# Swapping residues in a nanobody against Fumarase D

The target was Fumarase D from Enterobacteriaceae: MTNKAKQDEELYQEMCRVVGKVVLEMRDLGQEPKHVVIAGLLRTSLANKNIKRSELTTQAMERVVKALAPTQ

The starting nanobody, numbered sequentially along the chain like the target, was: QVQLQESGGGLVQPGGSLRLSCAASGSISGIYSMGWYRQAPGKQREPVAISLDDGIAFYAEPVKGRFTISRDNAQNKVYLQMNSLKPEDTAVYYCWLRDKPTGKQSWGQGTQVTVSS

Predicted complex (target, then binder):
């Protein structure tokens, strides 16, 4: 398996982890996990420059936002 | 075992502000989420604000725009900045976390917040 294939797998796994965490916490809060709401939460988090996160997590969040918000 | 230590509660006038702090210590392999729940007399404990390890934040509807959660992952600390406080915010506020990898919950002992003239 190439280094690129391992990086792609890690990115996909991180995207799944991010979405899974959000959906499960939204459910615990009694909030419906609508895709536009998830995208909005991630977009707001990405805009906060005071939050330190790995490049992998940042890339995963950006990819999820793009996948879940087809027009905005 | 995980221990949660809260501080910053107290008595404040309506319209005032308080900042709650909580530190997690003990045997911690990781933390998925940290945040705050509250319980007013005669009511069920309810979530107030929860922060994921990547900075995603959730707020209960009554506190949106007034409360801000923030998190220091390096020190396993979480903060709740409470502005424009109202009498209905009076409650015991509990620090809470969900650990990695099991998702098991841990709770602090609670800190009293009282909003009254």
């Amino acid at each position: 398996m190439t280094n690129k294939a391992k990086q792609d797998e890690e990115l996909y796994q991180e995207m799944c982890r991010v979405v899974g965490k959000v959906v499960l916490e939204m459910r615990d809060l009694g909030q419906e996990p609508k895709h536009v709401v998830i995208a909005g939460l991630l977009r707001t988090s990405l805009a906060n420059k005071n939050i330190k996160r790995s490049e992998l997590t940042t890339q995963a969040m950006e990819r999820v936002v793009k996948a879940l918000a087809p027009t905005q | 075992q995980v221990q949660l230590q809260e501080s910053g509660g107290g008595l404040v006038q309506p319209g005032g502000s308080l900042r709650l702090s909580c530190a997690a210590s003990g045997s911690i392999s990781g933390i998925y989420s940290m945040g705050w729940y509250r319980q007013a007399p005669g009511k069920q404990r309810e979530p107030v604000a929860i922060s994921l390890d990547d900075g995603i934040a959730f707020y209960a509807e009554p506190v949106k725009g007034r409360f801000t959660i923030s998190r220091d992952n390096a020190q396993n600390k979480v903060y709740l900045q409470m502005n424009s406080l109202k009498p209905e915010d009076t409650a015991v506020y509990y620090c809470w976390l969900r650990d990695k990898p099991t998702g098991k919950q841990s709770w602090g002992q609670g800190t009293q917040v009282t909003v009254s003239s």

All structures and outcomes described here were computed, not measured, and remain plausible but untested predictions.

## Step 1: Lys100Tyr

The first swap replaced Lys100, in the binder's CDR3 loop, with tyrosine. The starting design could not be placed reliably on the target, so the lysine had no assignable partners. Predicted binding was weaker, and the starting sequence remained the working design. The variant's placement was also uncertain, leaving no contacts to explain the result.

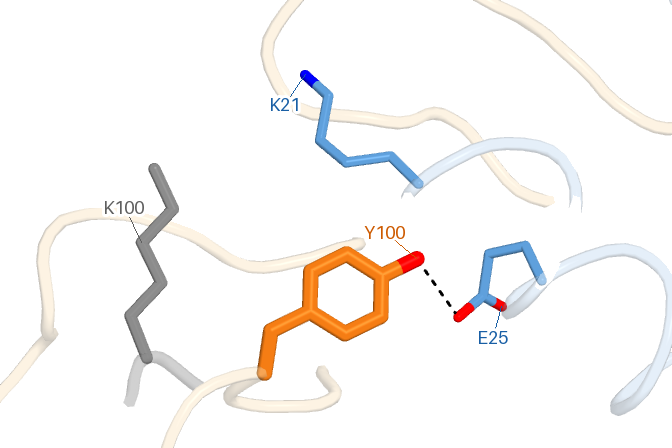
Lys100Tyr near target Lys21 and Glu25, with the old binder laid onto the new pose, the old side chain in gray, the new one in orange and target residues in blue. Here and below, any dashes link polar atoms that lie close in one sampled model; the text goes by what most predictions agree on, which may be fewer bonds.

## Step 2: Ile56Val

Binder Ile56 in CDR2, likewise without defined contacts, was shortened to valine. Predicted binding was greatly improved, and the variant became the working design. The nanobody now had a credible position on the target, with Val56 resting against target Val22. Valine keeps the branched, hydrophobic character of isoleucine with one carbon fewer, so the smaller group probably fitted this helical surface more easily.

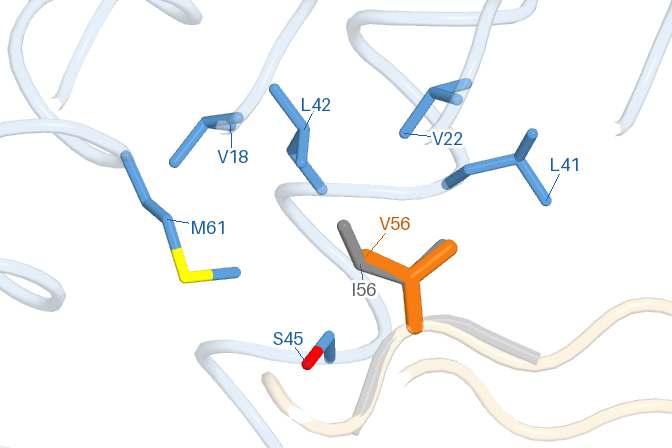
Ile56Val with target Val18, Val22, Leu41, Leu42, Ser45 and Met61.

## Step 3: Asp54Arg

Arginine replaced binder Asp54 in CDR2, which had formed a salt bridge with target Lys21 and backbone hydrogen bonds to target Ser45 and Arg53. The variant came out far behind in the prediction and was dropped. It no longer settled into a dependable pose. A long, positive side chain was probably hard to accommodate beside the like charge of target Lys21.

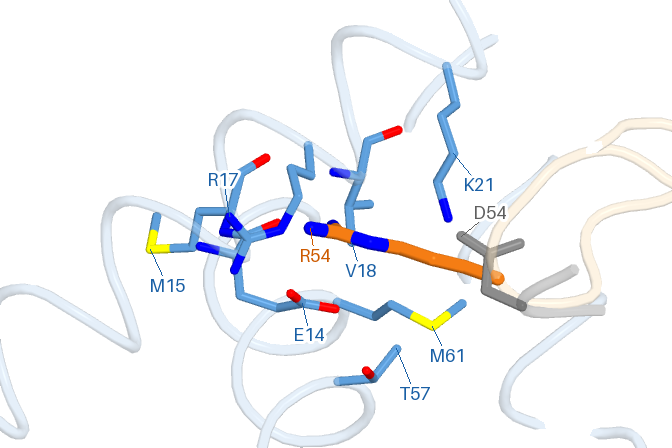
Asp54Arg, with the variant laid onto the earlier design's pose, near target Arg17, Val18, Lys21, Thr57 and Met61.

## Step 4: Phe58Ile

Binder Phe58 in CDR2, which lay against target Val22, Glu25, Met26, Leu29 and Leu41, was changed to isoleucine. Predicted binding was stronger, and Ile58 joined the working design. The isoleucine touched only Glu25, Met26 and Leu29 of that set, but neighboring binder Tyr59 gained a backbone hydrogen bond to target Gln31. A more compact hydrophobic group may have let the adjacent backbone settle closer, outweighing the lost packing.

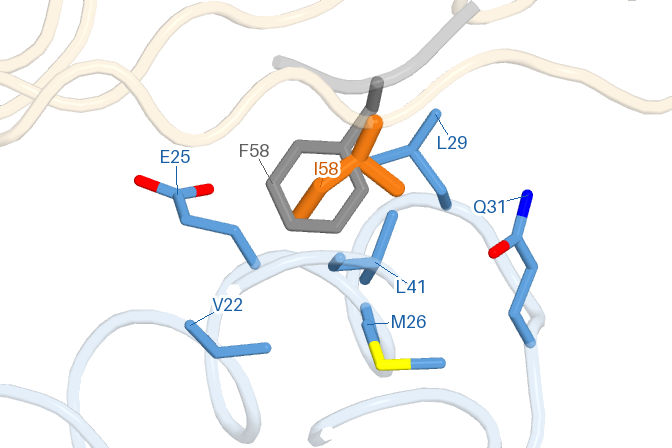
Phe58Ile among target Val22, Glu25, Met26, Leu29, Gln31 and Leu41.

## Step 5: Ile58Met

The new Ile58, in contact with target Glu25, Met26 and Leu29, was next exchanged for methionine. Predicted binding was essentially unchanged, so isoleucine stayed. Methionine held the same partners and also reached target Leu41. The extra contact may have been offset by the cost of ordering a more flexible side chain.

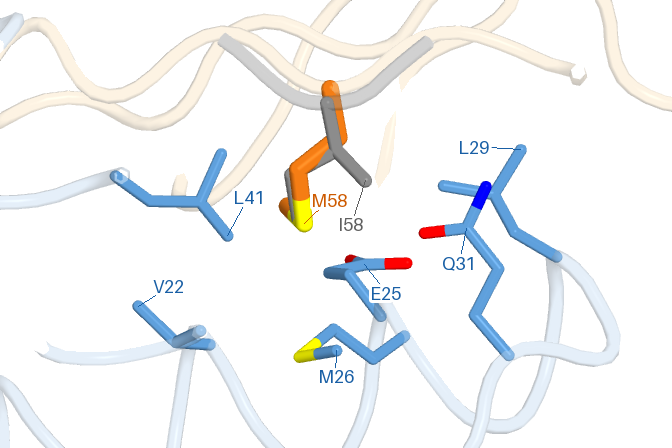
Ile58Met with target Val22, Glu25, Met26, Leu29 and Leu41.

## Step 6: Ile31Asp/Asp54Thr/Lys100Trp

This step made a swap in each CDR. Binder Ile31 in CDR1 and Lys100 in CDR3 had no persistent partners, while Asp54 in CDR2 paired with target Lys21 and made backbone hydrogen bonds to target Ser45 and Arg53. The combination was predicted to be helpful, and all three swaps were carried forward.

Binder Asp31 formed salt bridges with target Arg17 and Lys21, and Trp100 lay across target Lys21, Leu24 and Glu25. Thr54 gave up the salt bridge, kept the backbone bonds and touched target Met61. Elsewhere, binder Val56 reached target Leu42, and binder Gly55 lost its backbone bond to target Ser45. Matching a basic patch with an acid and covering helix surface with a broad ring were both plausible benefits, although this step alone could not divide the credit.

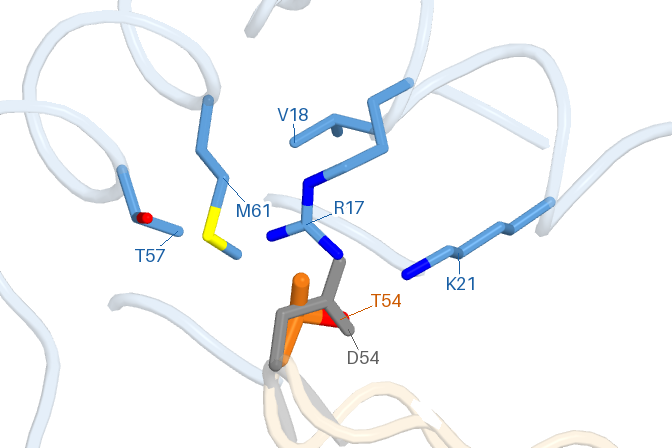
Asp54Thr beside target Arg17, Val18, Lys21, Thr57 and Met61.

## Step 7: Thr54Asp

Binder Thr54, with its backbone bonds to target Ser45 and Arg53 and its contact with target Met61, was returned to aspartate. The reversal was predicted to be harmless but no gain, and threonine was retained. Aspartate made the same contacts without recovering its salt bridge to target Lys21. The improvement in step 6 therefore probably came from Ile31Asp, Lys100Trp or both.

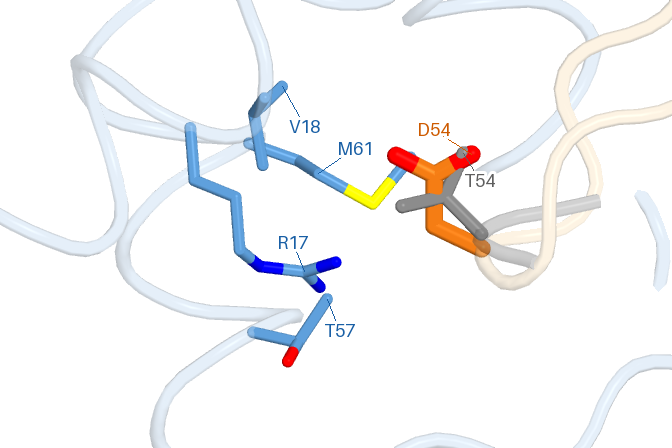
Thr54Asp near target Arg17, Val18, Thr57 and Met61.

## Step 8: Gly55Leu

Leucine took the place of binder Gly55, a CDR2 residue that only grazed target Ser45 and Ile51. Predicted binding was reduced, and glycine stayed. Leu55 packed against target Val18, Lys21 and Met61 and made a backbone hydrogen bond to target Ser45. However, binder Ser33 lost its hydrogen bond to target Glu25, and binder Thr54 lost its hold on target Ser45 and Met61. The added bulk seemed to win its own contacts by displacing others.

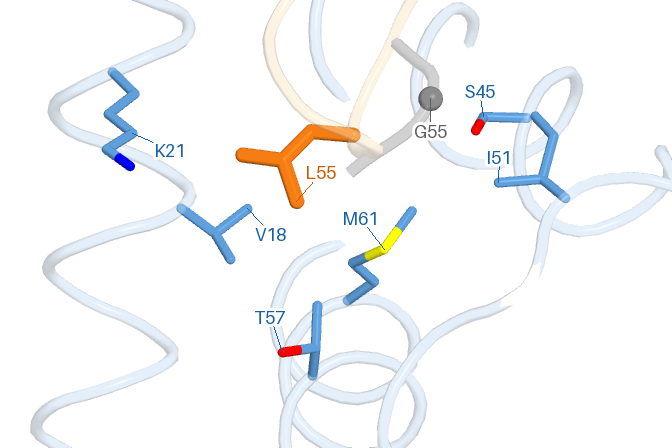
Gly55Leu with target Val18, Lys21, Ser45, Ile51, Thr57 and Met61.

## Step 9: Gly55Ala

The same glycine, lightly brushing target Ser45 and Ile51, was changed to alanine. This variant came out behind the working design in the prediction and was set aside. Ala55 rested on target Ile51, but binder Val56 lost contact with target Val22 and Leu42. Since even a methyl group carried a cost, the loop probably depended on the small size or backbone freedom of glycine.

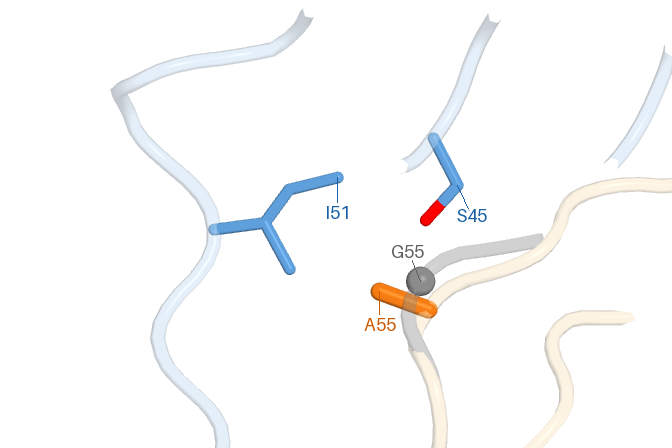
Gly55Ala beside target Ser45 and Ile51.

## Step 10: Ser33Tyr/Asp53Glu/Arg98Pro

Three polar binder residues were replaced together. Ser33 in CDR1 had hydrogen-bonded to target Glu25, and Asp53 in CDR2 had formed salt bridges with target Arg17 and Lys21. Arg98 in CDR3 had leaned on target Glu25 and paired with the charges of both Glu25 and Asp28. Predicted binding was much weaker, and none of the swaps was kept.

Tyr33 still bonded to target Glu25 and now packed against it, while Glu53 preserved the salt bridges and lay against target Lys21. Pro98 made no lasting contact. Binder Trp100 slipped off target Lys21 and Glu25, although Ile58 gained target Val22. Lost charge pairing, a proline-distorted CDR3 or crowding by tyrosine could each have contributed.

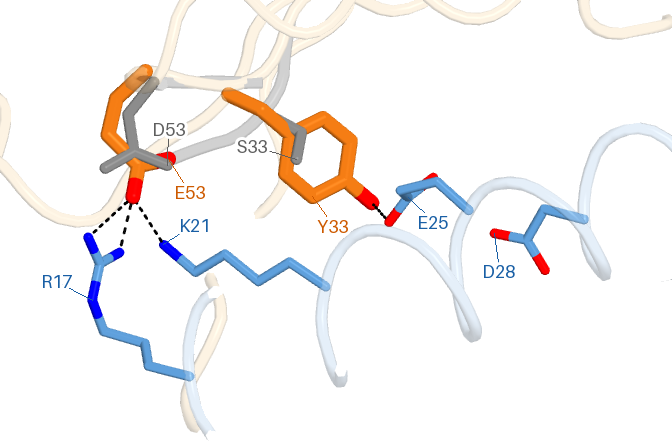
Asp53Glu and Ser33Tyr with target Arg17, Lys21, Glu25 and Asp28.

## Step 11: Asp53Trp/Thr54Glu/Trp100His

These swaps altered CDR2 and CDR3. Binder Asp53 had paired with target Arg17 and Lys21, Thr54 had engaged target Ser45, Arg53 and Met61, and Trp100 had covered target Lys21, Leu24 and Glu25. The set was predicted to be very harmful, and the working design stood.

Trp53 touched target Lys21 but could form no salt bridges. Glu54 kept the threonine's contacts and added target Thr57. The smaller His100 reached only target Lys21, and binder Val56 parted from target Val22. Poorer hydrophobic coverage and charge matching were likely causes, though no single swap could be blamed.

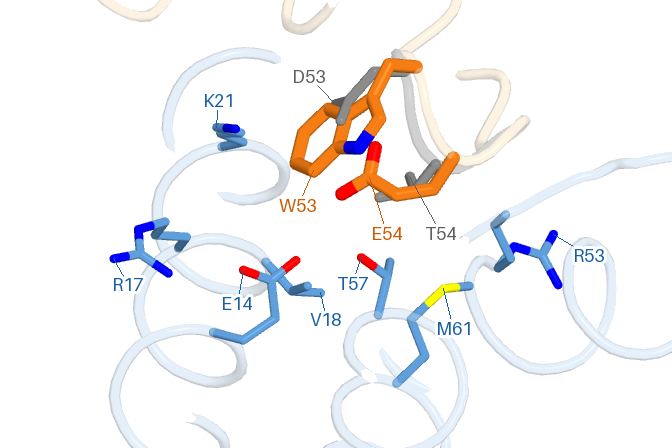
Thr54Glu and Asp53Trp near target Arg17, Lys21, Arg53, Thr57 and Met61.

## Step 12: Asp53Gln

Binder Asp53, salt-bridged to target Arg17 and Lys21, was changed on its own to neutral glutamine. The variant came out about level in the prediction, and aspartate was kept. Gln53 had no stable partner, so those salt bridges appeared dispensable. Binder Asp31 engaged the same basic residues and may have been enough to complement them.

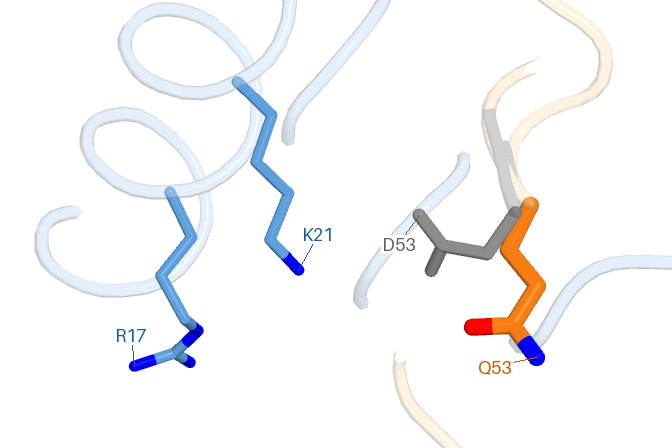
Asp53Gln beside target Arg17 and Lys21.

## Step 13: Ile58Lys

Lysine was substituted for binder Ile58, which sat against target Glu25, Met26 and Leu29. Predicted binding was sharply reduced, and the swap was discarded. The nanobody could no longer be positioned with confidence. Despite the nearby glutamate, this patch was largely nonpolar and had accepted phenylalanine, isoleucine and methionine, so burying a charge there was probably too costly.

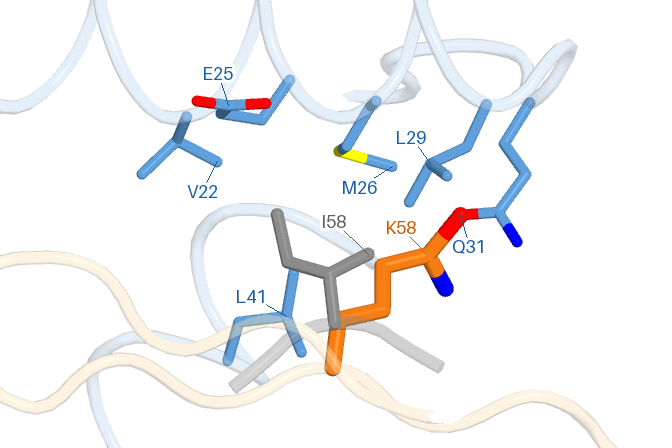
Ile58Lys among target Val22, Glu25, Met26, Leu29 and Leu41.

## Step 14: Leu52Ile/Tyr59Phe/Arg98Gln

Two CDR2 swaps accompanied one in CDR3. Binder Leu52 had touched target Lys21, Val22 and Glu25, Tyr59 had made a backbone bond to target Gln31, and Arg98 had paired with target Glu25 and Asp28. Together the swaps gave weaker predicted binding and were not adopted.

Ile52 and Phe59 kept their predecessors' contacts, whereas Gln98 only skimmed target Glu25. Binder Gly55 regained its backbone bond to target Ser45, Ile58 reached target Leu41, and Val56 lost target Leu42. The missing arginine salt bridges offered the simplest explanation, but Arg98 was not changed in isolation.

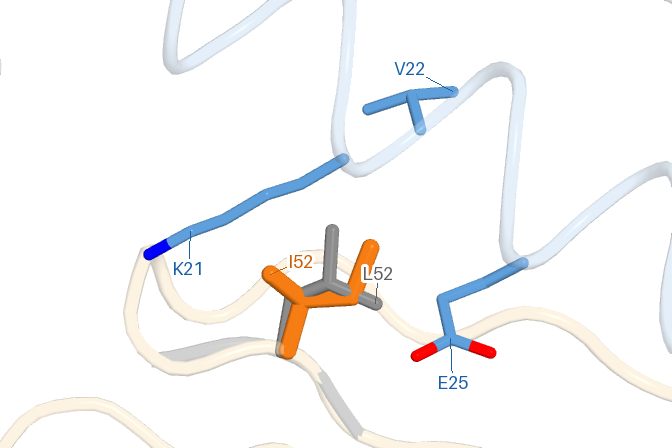
Leu52Ile with target Lys21, Val22 and Glu25.

## Step 15: Leu52Pro

Proline replaced binder Leu52, which lay against target Lys21, Val22 and Glu25. The variant came out ahead in the prediction and became the working design. Pro52 touched only target Lys21, but contacts shifted along CDR2. Binder Gly55 took over the backbone bond to target Ser45 from Thr54, which also traded target Met61 for Thr57. Binder Ile58 gained target Val22, while Val56 lost target Leu42. Proline restricts the backbone and may have held the loop in a shape better suited to the target.

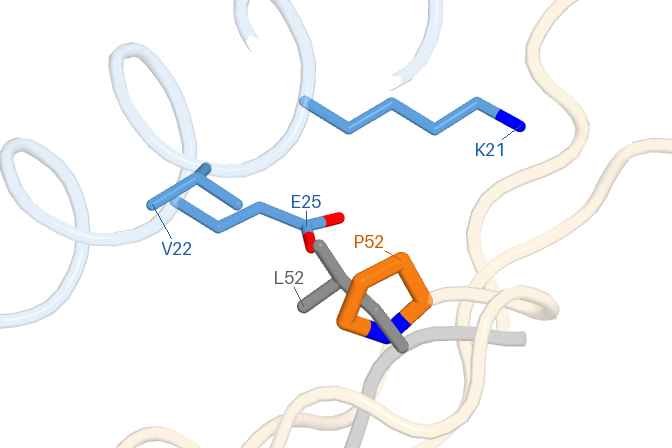
Leu52Pro beside target Lys21, Val22 and Glu25.

## Step 16: Ser33Tyr

Binder Ser33, hydrogen-bonded to target Glu25, was changed to tyrosine, this time alone. Predicted binding was far weaker, and serine stayed. Tyr33 bonded to the backbone of target Lys21 and packed against Lys21 and Glu25. Binder Pro52 and Val56 also gained packing contacts. However, binder Arg98 lost its salt bridge to target Glu25, and Trp100 lost contact with that same glutamate. The ring probably crowded CDR3 away from it, which may also have contributed in step 10.

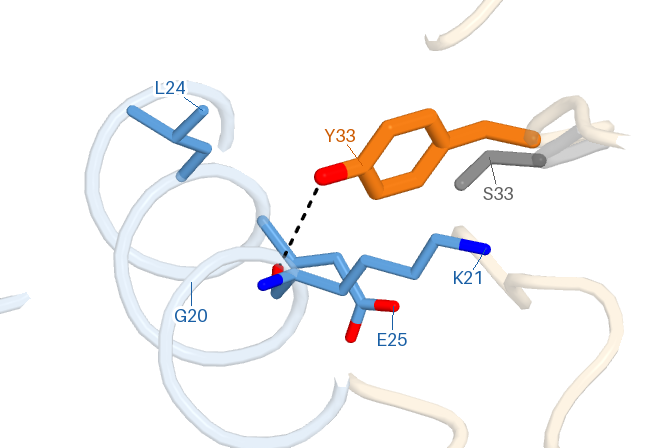
Ser33Tyr near target Gly20, Lys21, Leu24 and Glu25.

## The final design: Ile31Asp/Leu52Pro/Asp54Thr/Ile56Val/Phe58Ile/Lys100Trp

The working design from step 15 was the best overall. Its predicted binding was far stronger than that of the starting nanobody, and its interface was modelled with confidence.

Its sequence was: QVQLQESGGGLVQPGGSLRLSCAASGSISGDYSMGWYRQAPGKQREPVAISPDTGVAIYAEPVKGRFTISRDNAQNKVYLQMNSLKPEDTAVYYCWLRDWPTGKQSWGQGTQVTVSS

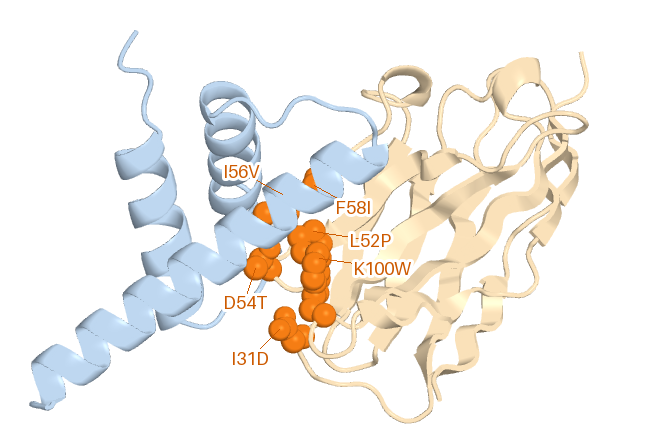
The whole final complex, with the target in pale blue, the binder in pale orange and side chains that differ from the start as orange spheres.

## What this target wants from a binder

The predictions favored a compact, hydrophobic CDR2 surface against target Val22, Met26 and Leu29. This meant valine at binder position 56 and isoleucine or methionine at 58, with binder Pro47 and Ile50 also covering target Leu29. Loop shape appeared to matter as well. Proline was preferred at 52 and glycine at 55, while threonine and aspartate served about equally at 54. Backbone hydrogen bonds tied binder positions 54, 55 and 59 to target Arg53, Ser45 and Gln31, respectively.

Around this core, the favored designs matched the target's charges. Binder Asp31 and Asp53 faced target Arg17 and Lys21, although position 53 tolerated glutamine. Binder Arg98 faced target Glu25 and Asp28, the small Ser33 bonded to Glu25, and Trp100 covered target Lys21, Leu24 and Glu25. Support for Asp31, Arg98 and Trp100 came from combined swaps, so their individual value was less certain.

The predictions disfavored arginine at binder position 54, lysine at 58, an added side chain at 55 and a bulky tyrosine at 33. Larger residues that gained contacts by displacing those of their neighbors tended to weaken predicted binding.